Q: A tryptophan on a helix sits at the heart of this site. The target is a peptidoglycan binding-like domain-containing protein, and the binder is an antibody Fv.

Target: MLSLGDSGPEVSELQSRLLRIPDVYAGGSVNGQYDQSLASAVARFQLWYGIRGDEDGVYGDDTRRDLESRTRDLESGT

Starting design: VH: QVQLVQSGAEVKKPGASVKVSCKAFGYTFTDYFMHWVRQAPGQGLEWVGWIKPFNGGTRYAQKFQGRVTMTRDTSISTAYMELSRLRSDDTAVYYCARSEIGKGLYFDSWGQGTMVTVSS VL: DIQMTQSPSSVSASVGDRVTIACQASQYISSYLNWYQQRPGKAPQLLIYAASNLQSGVPSRFSGSGSGTDFTLTINSLQPEDFATYYCQQTYSWPTTFGGGTKLEIK

How do they meet?

A: The structures and binding changes all come from computer predictions, with nothing measured at the bench. Numbering runs sequentially along each chain. Binder residues are marked heavy or light, and the rest are the target's.

That tryptophan, Trp48, lies against heavy Phe33, heavy Leu105 and light Tyr32, and hydrogen-bonds with the backbones of heavy Gly102 and light Thr91. Its neighbours Leu47 and Tyr49 extend the nonpolar surface, while Arg44 and Asp56 offer charges. Each round is built on, and compared with, the best design so far, called the reference.

Q: Would heavy Arg59Lys with heavy Ile101Leu disrupt binding?

A: Yes, predicted binding is weaker. In the reference, heavy Arg59 in CDR-H2 forms a salt bridge with Asp56, and heavy Ile101 in CDR-H3 rests on Tyr49. Both mutations are conservative, but the variant cannot be placed reliably, so contacts don't explain the loss.

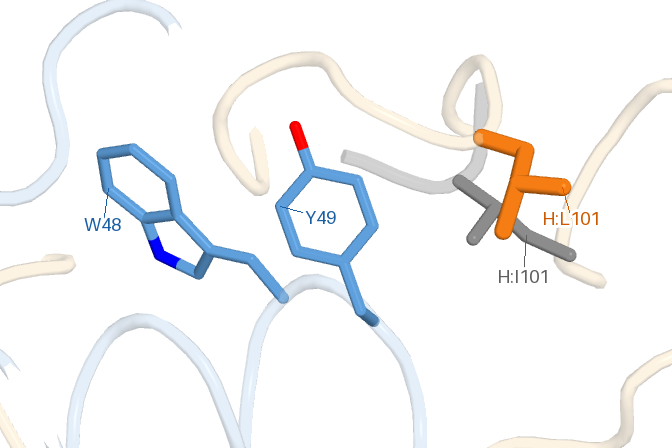
Heavy Ile101Leu near Trp48 and Tyr49, with the old side chain gray, the new one orange and target residues blue. Each close-up shows one of several predicted models, with close polar atoms joined by dashes; the text counts only contacts that most of the models share.

Q: How would heavy Lys52Leu with heavy Gly102Trp change the interaction?

A: It is predicted to weaken it greatly. Heavy Lys52 normally hydrogen-bonds to the Tyr49 backbone, and heavy Gly102 pairs backbone to backbone with Trp48. No dependable pose emerges. Leucine cannot make lysine's bond, and tryptophan may crowd the loop, so either could be responsible.

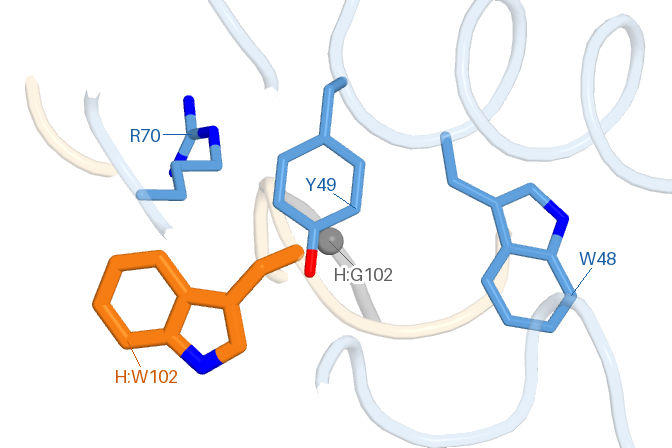
Heavy Gly102Trp, laid onto the reference pose, near Trp48, Tyr49 and Arg70.

Q: What's the effect of heavy Arg59Asn with light Thr91Phe?

A: Neutral, by prediction, so the reference stays. Heavy Asn59 gives up the Asp56 salt bridge and only grazes Arg52. Light Phe91, in CDR-L3, keeps the backbone bond to Trp48 and adds packing against it. A loss and a gain may cancel, or both may be small.

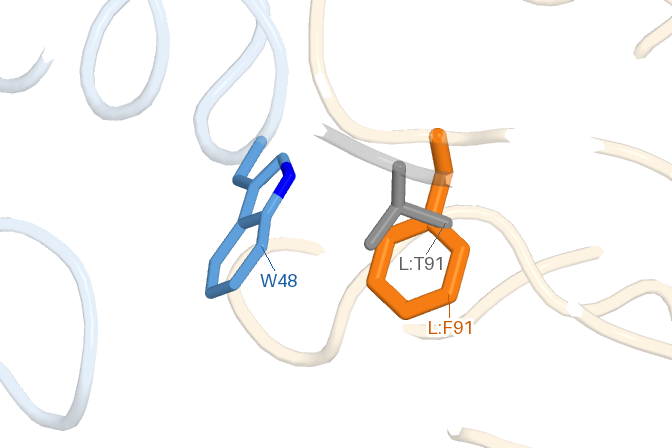
Light Thr91Phe beside Trp48.

Q: Light Trp94Ile: keep or toss?

A: Toss; modelled binding worsens. Light Trp94 in CDR-L3 leans on Leu47. Isoleucine is also hydrophobic, but the variant's position on the target is uncertain, leaving the cause open.

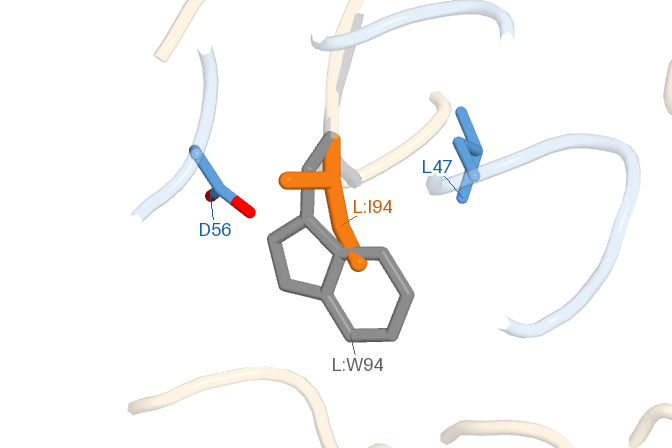
Light Trp94Ile near Leu47 and Asp56.

Q: Is binding preserved with heavy Thr58Ala and heavy Lys103Pro?

A: Preserved and greatly improved in the prediction, so both enter the reference. Heavy Lys103 in CDR-H3 has no stable contact, whereas proline sits against Trp48. Heavy position 58 just brushes Arg52 either way. Elsewhere, light Tyr32 shifts its hydrogen bond from the backbone of Asp23 to its side chain, and heavy Lys52 comes near the like charge of Arg70. Proline plausibly helps by covering the tryptophan and stiffening the loop, though neither mutation is tested alone.

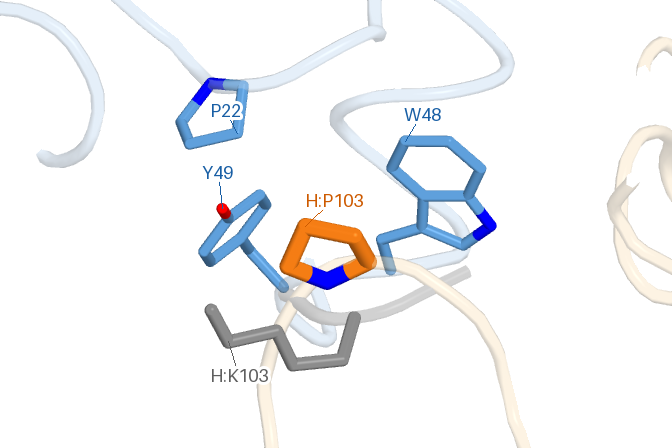
Heavy Lys103Pro with Pro22, Trp48 and Tyr49.

Q: Would light Trp94Ala disrupt binding?

A: No, it enhances predicted binding and is carried forward. Alanine still touches Leu47, and now heavy Trp47 packs there too. Heavy Trp50 gains a hydrogen bond to the Leu47 backbone, and heavy Arg59 one to the Asp54 backbone. A very small side chain may let the heavy chain settle closer, in a way the branched isoleucine tried earlier might not.

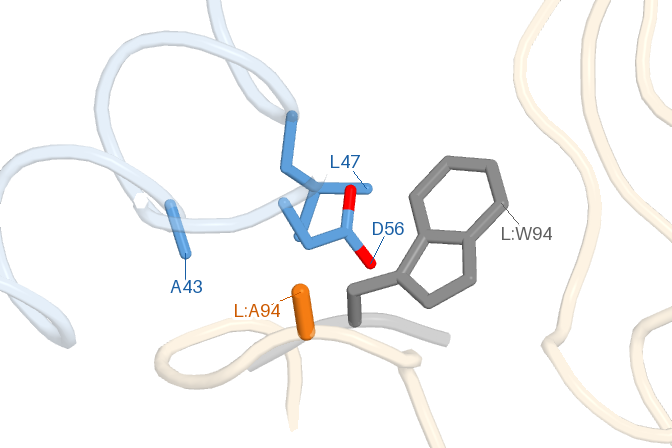
Light Trp94Ala with Ala43, Leu47 and Asp56.

Q: How would heavy Ile101Val with heavy Pro103Tyr change the interaction?

A: It would weaken it sharply, the prediction says. In the reference, both positions touch Tyr49, and the proline also covers Trp48. The variant has no trustworthy pose, so it is only a guess that the loop loses its fitted shape.

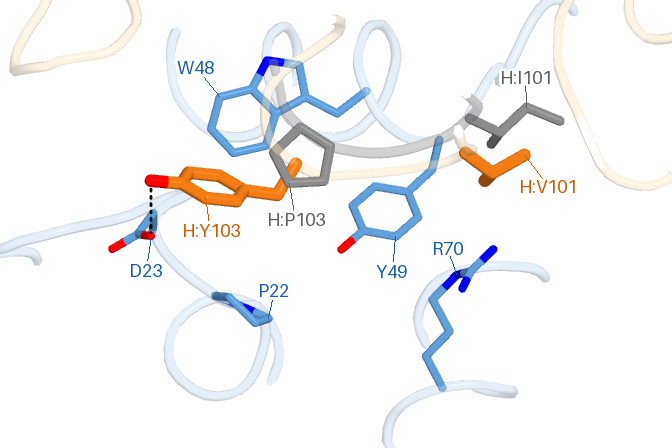
Heavy Pro103Tyr and heavy Ile101Val near Pro22, Asp23, Trp48 and Tyr49.

Q: A verdict on heavy Trp50Ile with heavy Ile101Met?

A: Negative, and strongly so in the prediction. Heavy Trp50 in CDR-H2 bonds to the Leu47 backbone and lies on Gly50, while isoleucine hardly reaches Leu47. Heavy Met101 fails to hold Tyr49, and heavy Lys52 comes off Gly50. Loosening two loops together may explain the size of the drop.

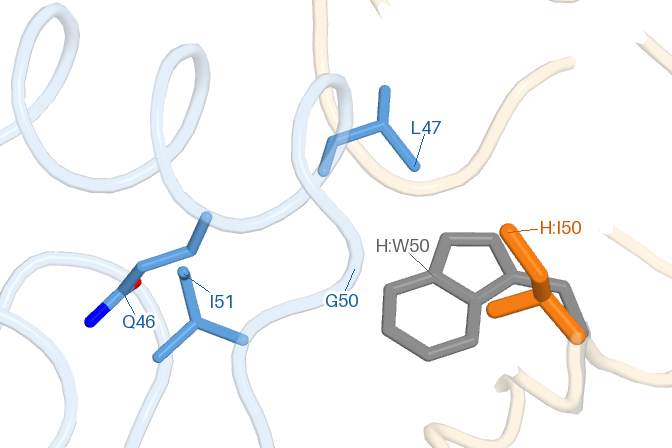
Heavy Trp50Ile with Gln46, Leu47, Gly50 and Ile51.

Q: Keep or toss heavy Trp50Leu with light Thr91Val?

A: Either; computed binding is about the same, and the reference stands. Heavy Leu50 loses the hydrogen bond and only skims Leu47 and Gly50, but heavy Arg59 gains packing on Gly50 and Ile51, perhaps compensating. Light Val91 retains the backbone bond to Trp48. So heavy Trp50 appears replaceable in some settings.

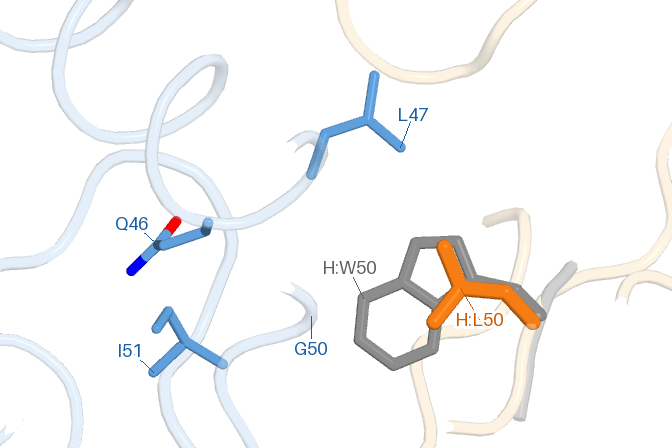
Heavy Trp50Leu with Gln46, Leu47, Gly50 and Ile51.

Q: Does binding survive light Tyr32Ile with light Thr96Leu?

A: It is predicted to survive and improve, making this the reference. Light Ile32 in CDR-L1 gives up tyrosine's contacts with Asp23 but stays on Trp48. Light Leu96 in CDR-L3 reaches Leu47, where threonine has no lasting contact. Heavy Trp50 and the backbone of heavy Ala58 engage Arg52, while heavy Arg59 trades two hydrogen bonds for packing on Leu47. More nonpolar cover around Leu47 may be the benefit, but the credit belongs to the pair.

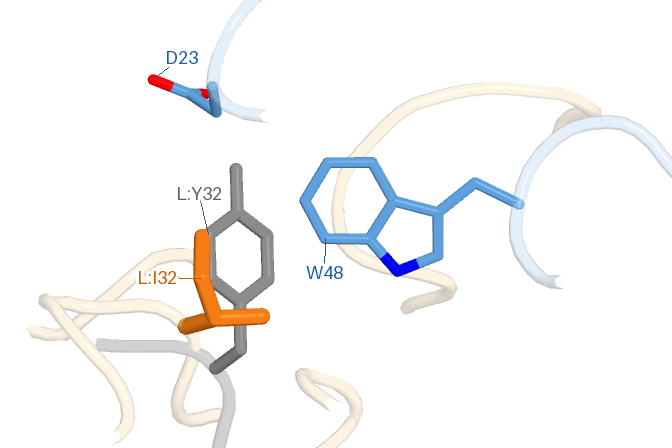
Light Tyr32Ile with Asp23 and Trp48.

Q: Would light Thr91Asn disrupt binding?

A: Yes, predicted binding falls. The backbone bond to Trp48 remains, but heavy Trp50 stops packing on Leu47. Since phenylalanine and valine are tolerated in earlier paired rounds, asparagine may be too polar for this spot.

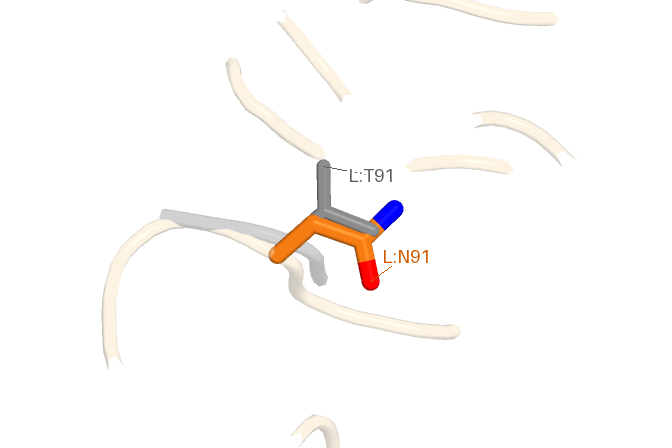
Light Thr91Asn, with no target residue close enough to draw.

Q: How would heavy Phe33Trp change the interaction?

A: It is expected to weaken it severely. Heavy Phe33 in CDR-H1 spans Trp48, Tyr49 and Gly50. Tryptophan instead touches Leu47 and Gly50, and heavy Trp50 loses its Leu47 hydrogen bond and its packing on Gly50 and Arg52. The larger ring seems to dislodge its neighbour.

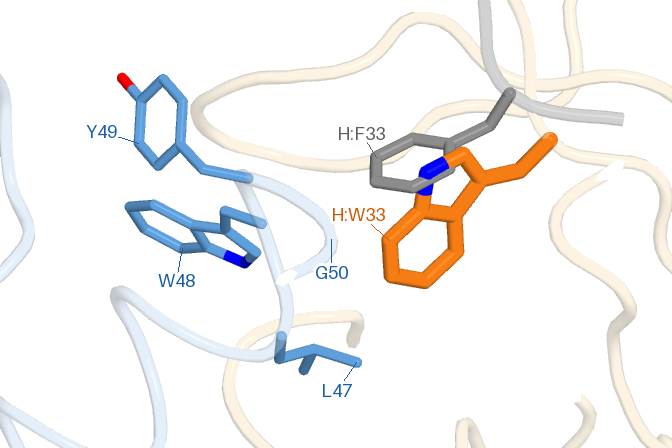
Heavy Phe33Trp with Leu47, Trp48, Tyr49 and Gly50.

Q: What's the effect of heavy Arg59Trp with heavy Gly102Gln?

A: Neutral, as computed, so neither is kept. Heavy Trp59 replaces the salt bridge with broad packing across Gln46, Leu47, Arg52 and Asp56. Heavy Gln102 preserves the bond to Trp48, which uses backbone atoms and evidently doesn't require glycine.

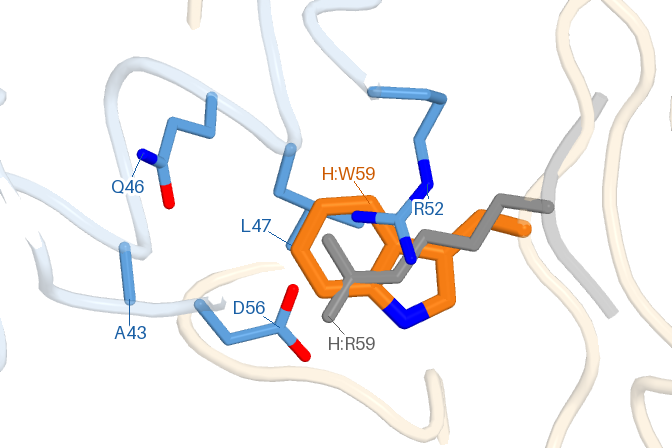
Heavy Arg59Trp with Gln46, Leu47, Arg52 and Asp56.

Q: Heavy Gly104Val with heavy Leu105Lys: keep or toss?

A: Toss; predicted binding is far worse. Heavy Leu105 in CDR-H3 covers Leu47 and Trp48. Lysine stays on Trp48 and even bonds to its backbone, but leaves Leu47, as does heavy Trp50. Heavy position 104 scarcely meets Trp48 before or after. Placing a charge in this nonpolar patch is a likely cost, though valine could also strain the loop.

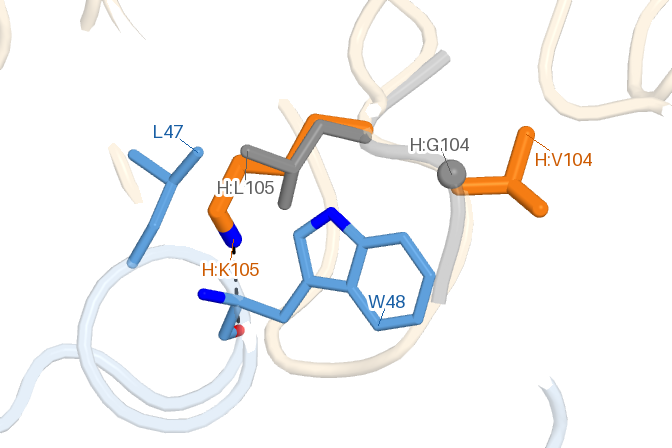
Heavy Leu105Lys and heavy Gly104Val beside Leu47 and Trp48.

Q: Is binding preserved with heavy Lys52Arg and heavy Gly104Pro?

A: No, it's reduced in the prediction. Arginine reproduces lysine's contacts with Tyr49 and Gly50, while heavy Pro104 makes no consistent contact. Heavy Trp50 and heavy Leu105 both lose hold of Leu47. Proline may reshape CDR-H3, but the pairing leaves that unproven.

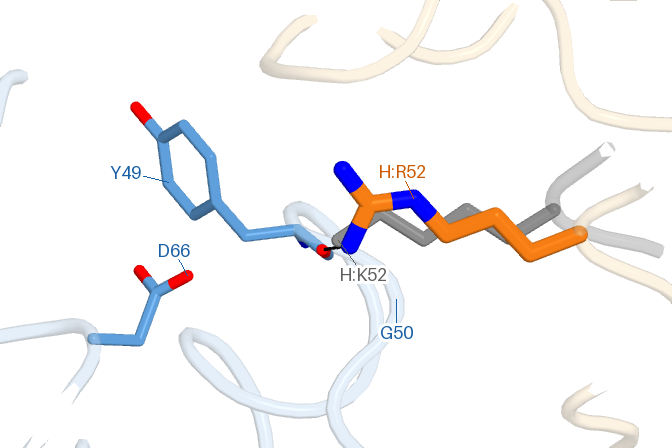
Heavy Lys52Arg with Tyr49, Gly50 and Asp66.

Q: Would heavy Arg59Trp alone disrupt binding?

A: No, modelled binding looks undisturbed, and the reference is unchanged. Tryptophan again spreads over Gln46, Leu47, Arg52 and Asp56, while light Leu96 loses Leu47 and light Ile32 gains Asp23. Packing apparently substitutes for the salt bridge. This also suggests that heavy Gly102Gln has little effect in the earlier pair.

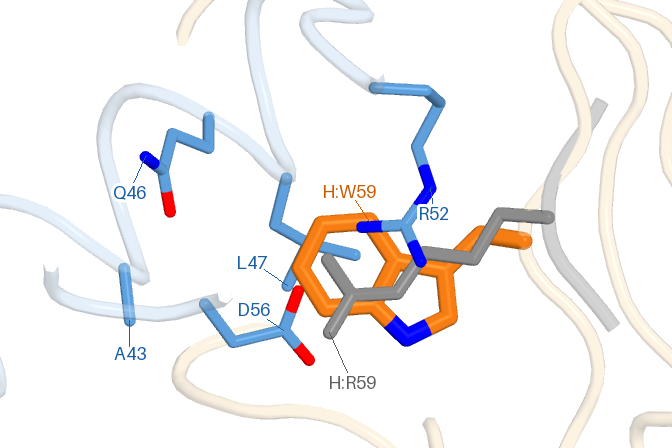
Heavy Arg59Trp near Ala43, Gln46, Leu47, Arg52 and Asp56.

Q: How would heavy Arg59Asn with light Tyr92Asp change the interaction?

A: It would greatly weaken predicted binding. Light Tyr92 in CDR-L3 packs against Arg44 and hydrogen-bonds to it through both backbone and side chain; aspartate offers only a salt bridge. Heavy Asn59 loses Asp56 and Leu47, and heavy Trp50 and light Ala94 also leave Leu47. Heavy Arg59Asn appears in an earlier neutral pair, which casts suspicion on the aspartate, although the background differs.

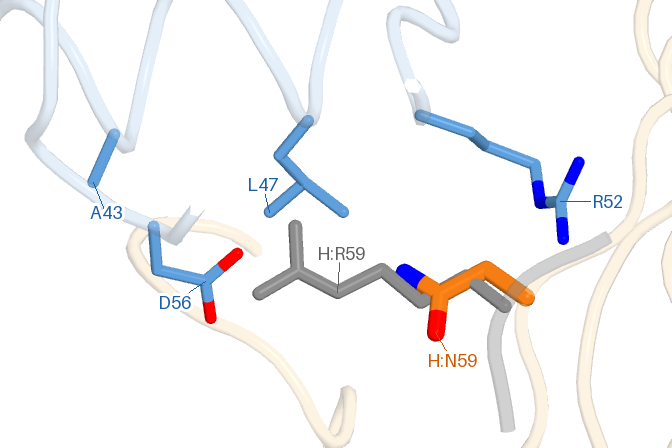
Heavy Arg59Asn with Ala43, Leu47, Arg52 and Asp56.

Q: Which design ranks best overall?

A: The one carrying heavy Thr58Ala, heavy Lys103Pro, light Tyr32Ile, light Trp94Ala and light Thr96Leu. Its predicted binding is far better than the starting design's, and its interface is modelled with confidence.

Its sequence: VH: QVQLVQSGAEVKKPGASVKVSCKAFGYTFTDYFMHWVRQAPGQGLEWVGWIKPFNGGARYAQKFQGRVTMTRDTSISTAYMELSRLRSDDTAVYYCARSEIGPGLYFDSWGQGTMVTVSS VL: DIQMTQSPSSVSASVGDRVTIACQASQYISSILNWYQQRPGKAPQLLIYAASNLQSGVPSRFSGSGSGTDFTLTINSLQPEDFATYYCQQTYSAPLTFGGGTKLEIK

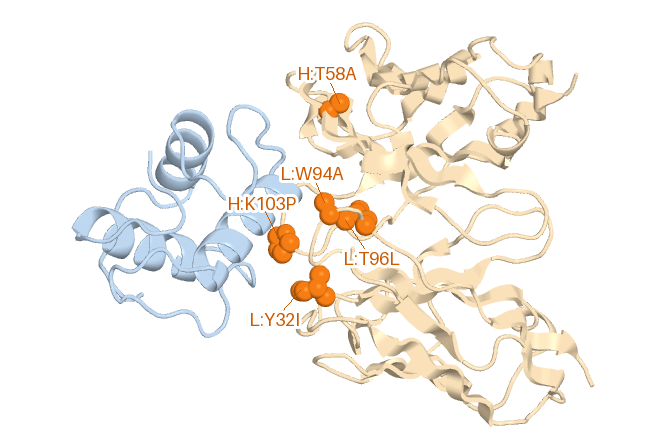
The whole final complex, target pale blue and binder pale orange, with side chains that differ from the start as orange spheres.

Q: So what does this target want from a binder?

A: The predictions favor closely fitted, nonpolar cover over Leu47, Trp48 and Tyr49. Heavy Phe33, heavy Pro103, heavy Leu105 and light Ile32 surround Trp48, and heavy Ile101 holds Tyr49. Leu47 suits a small residue at light 94, alongside light Leu96 and heavy Trp50.

Around that core, they favor a hydrogen-bond donor at heavy 52 for the Tyr49 backbone, tyrosine at light 92 against Arg44, and backbone bonds to Trp48 from heavy 102 and light 91. Heavy 59 is more permissive, accepting either arginine's salt bridge or tryptophan's broad face.

Single mutations argue against a larger ring at heavy 33, bulk at light 94 and asparagine at light 91. Less directly, paired ones warn against charge at heavy 105 or light 92, and against replacing heavy Ile101 or heavy Pro103. A new polar bond is not expected to rescue a design that loosens the packing around Leu47.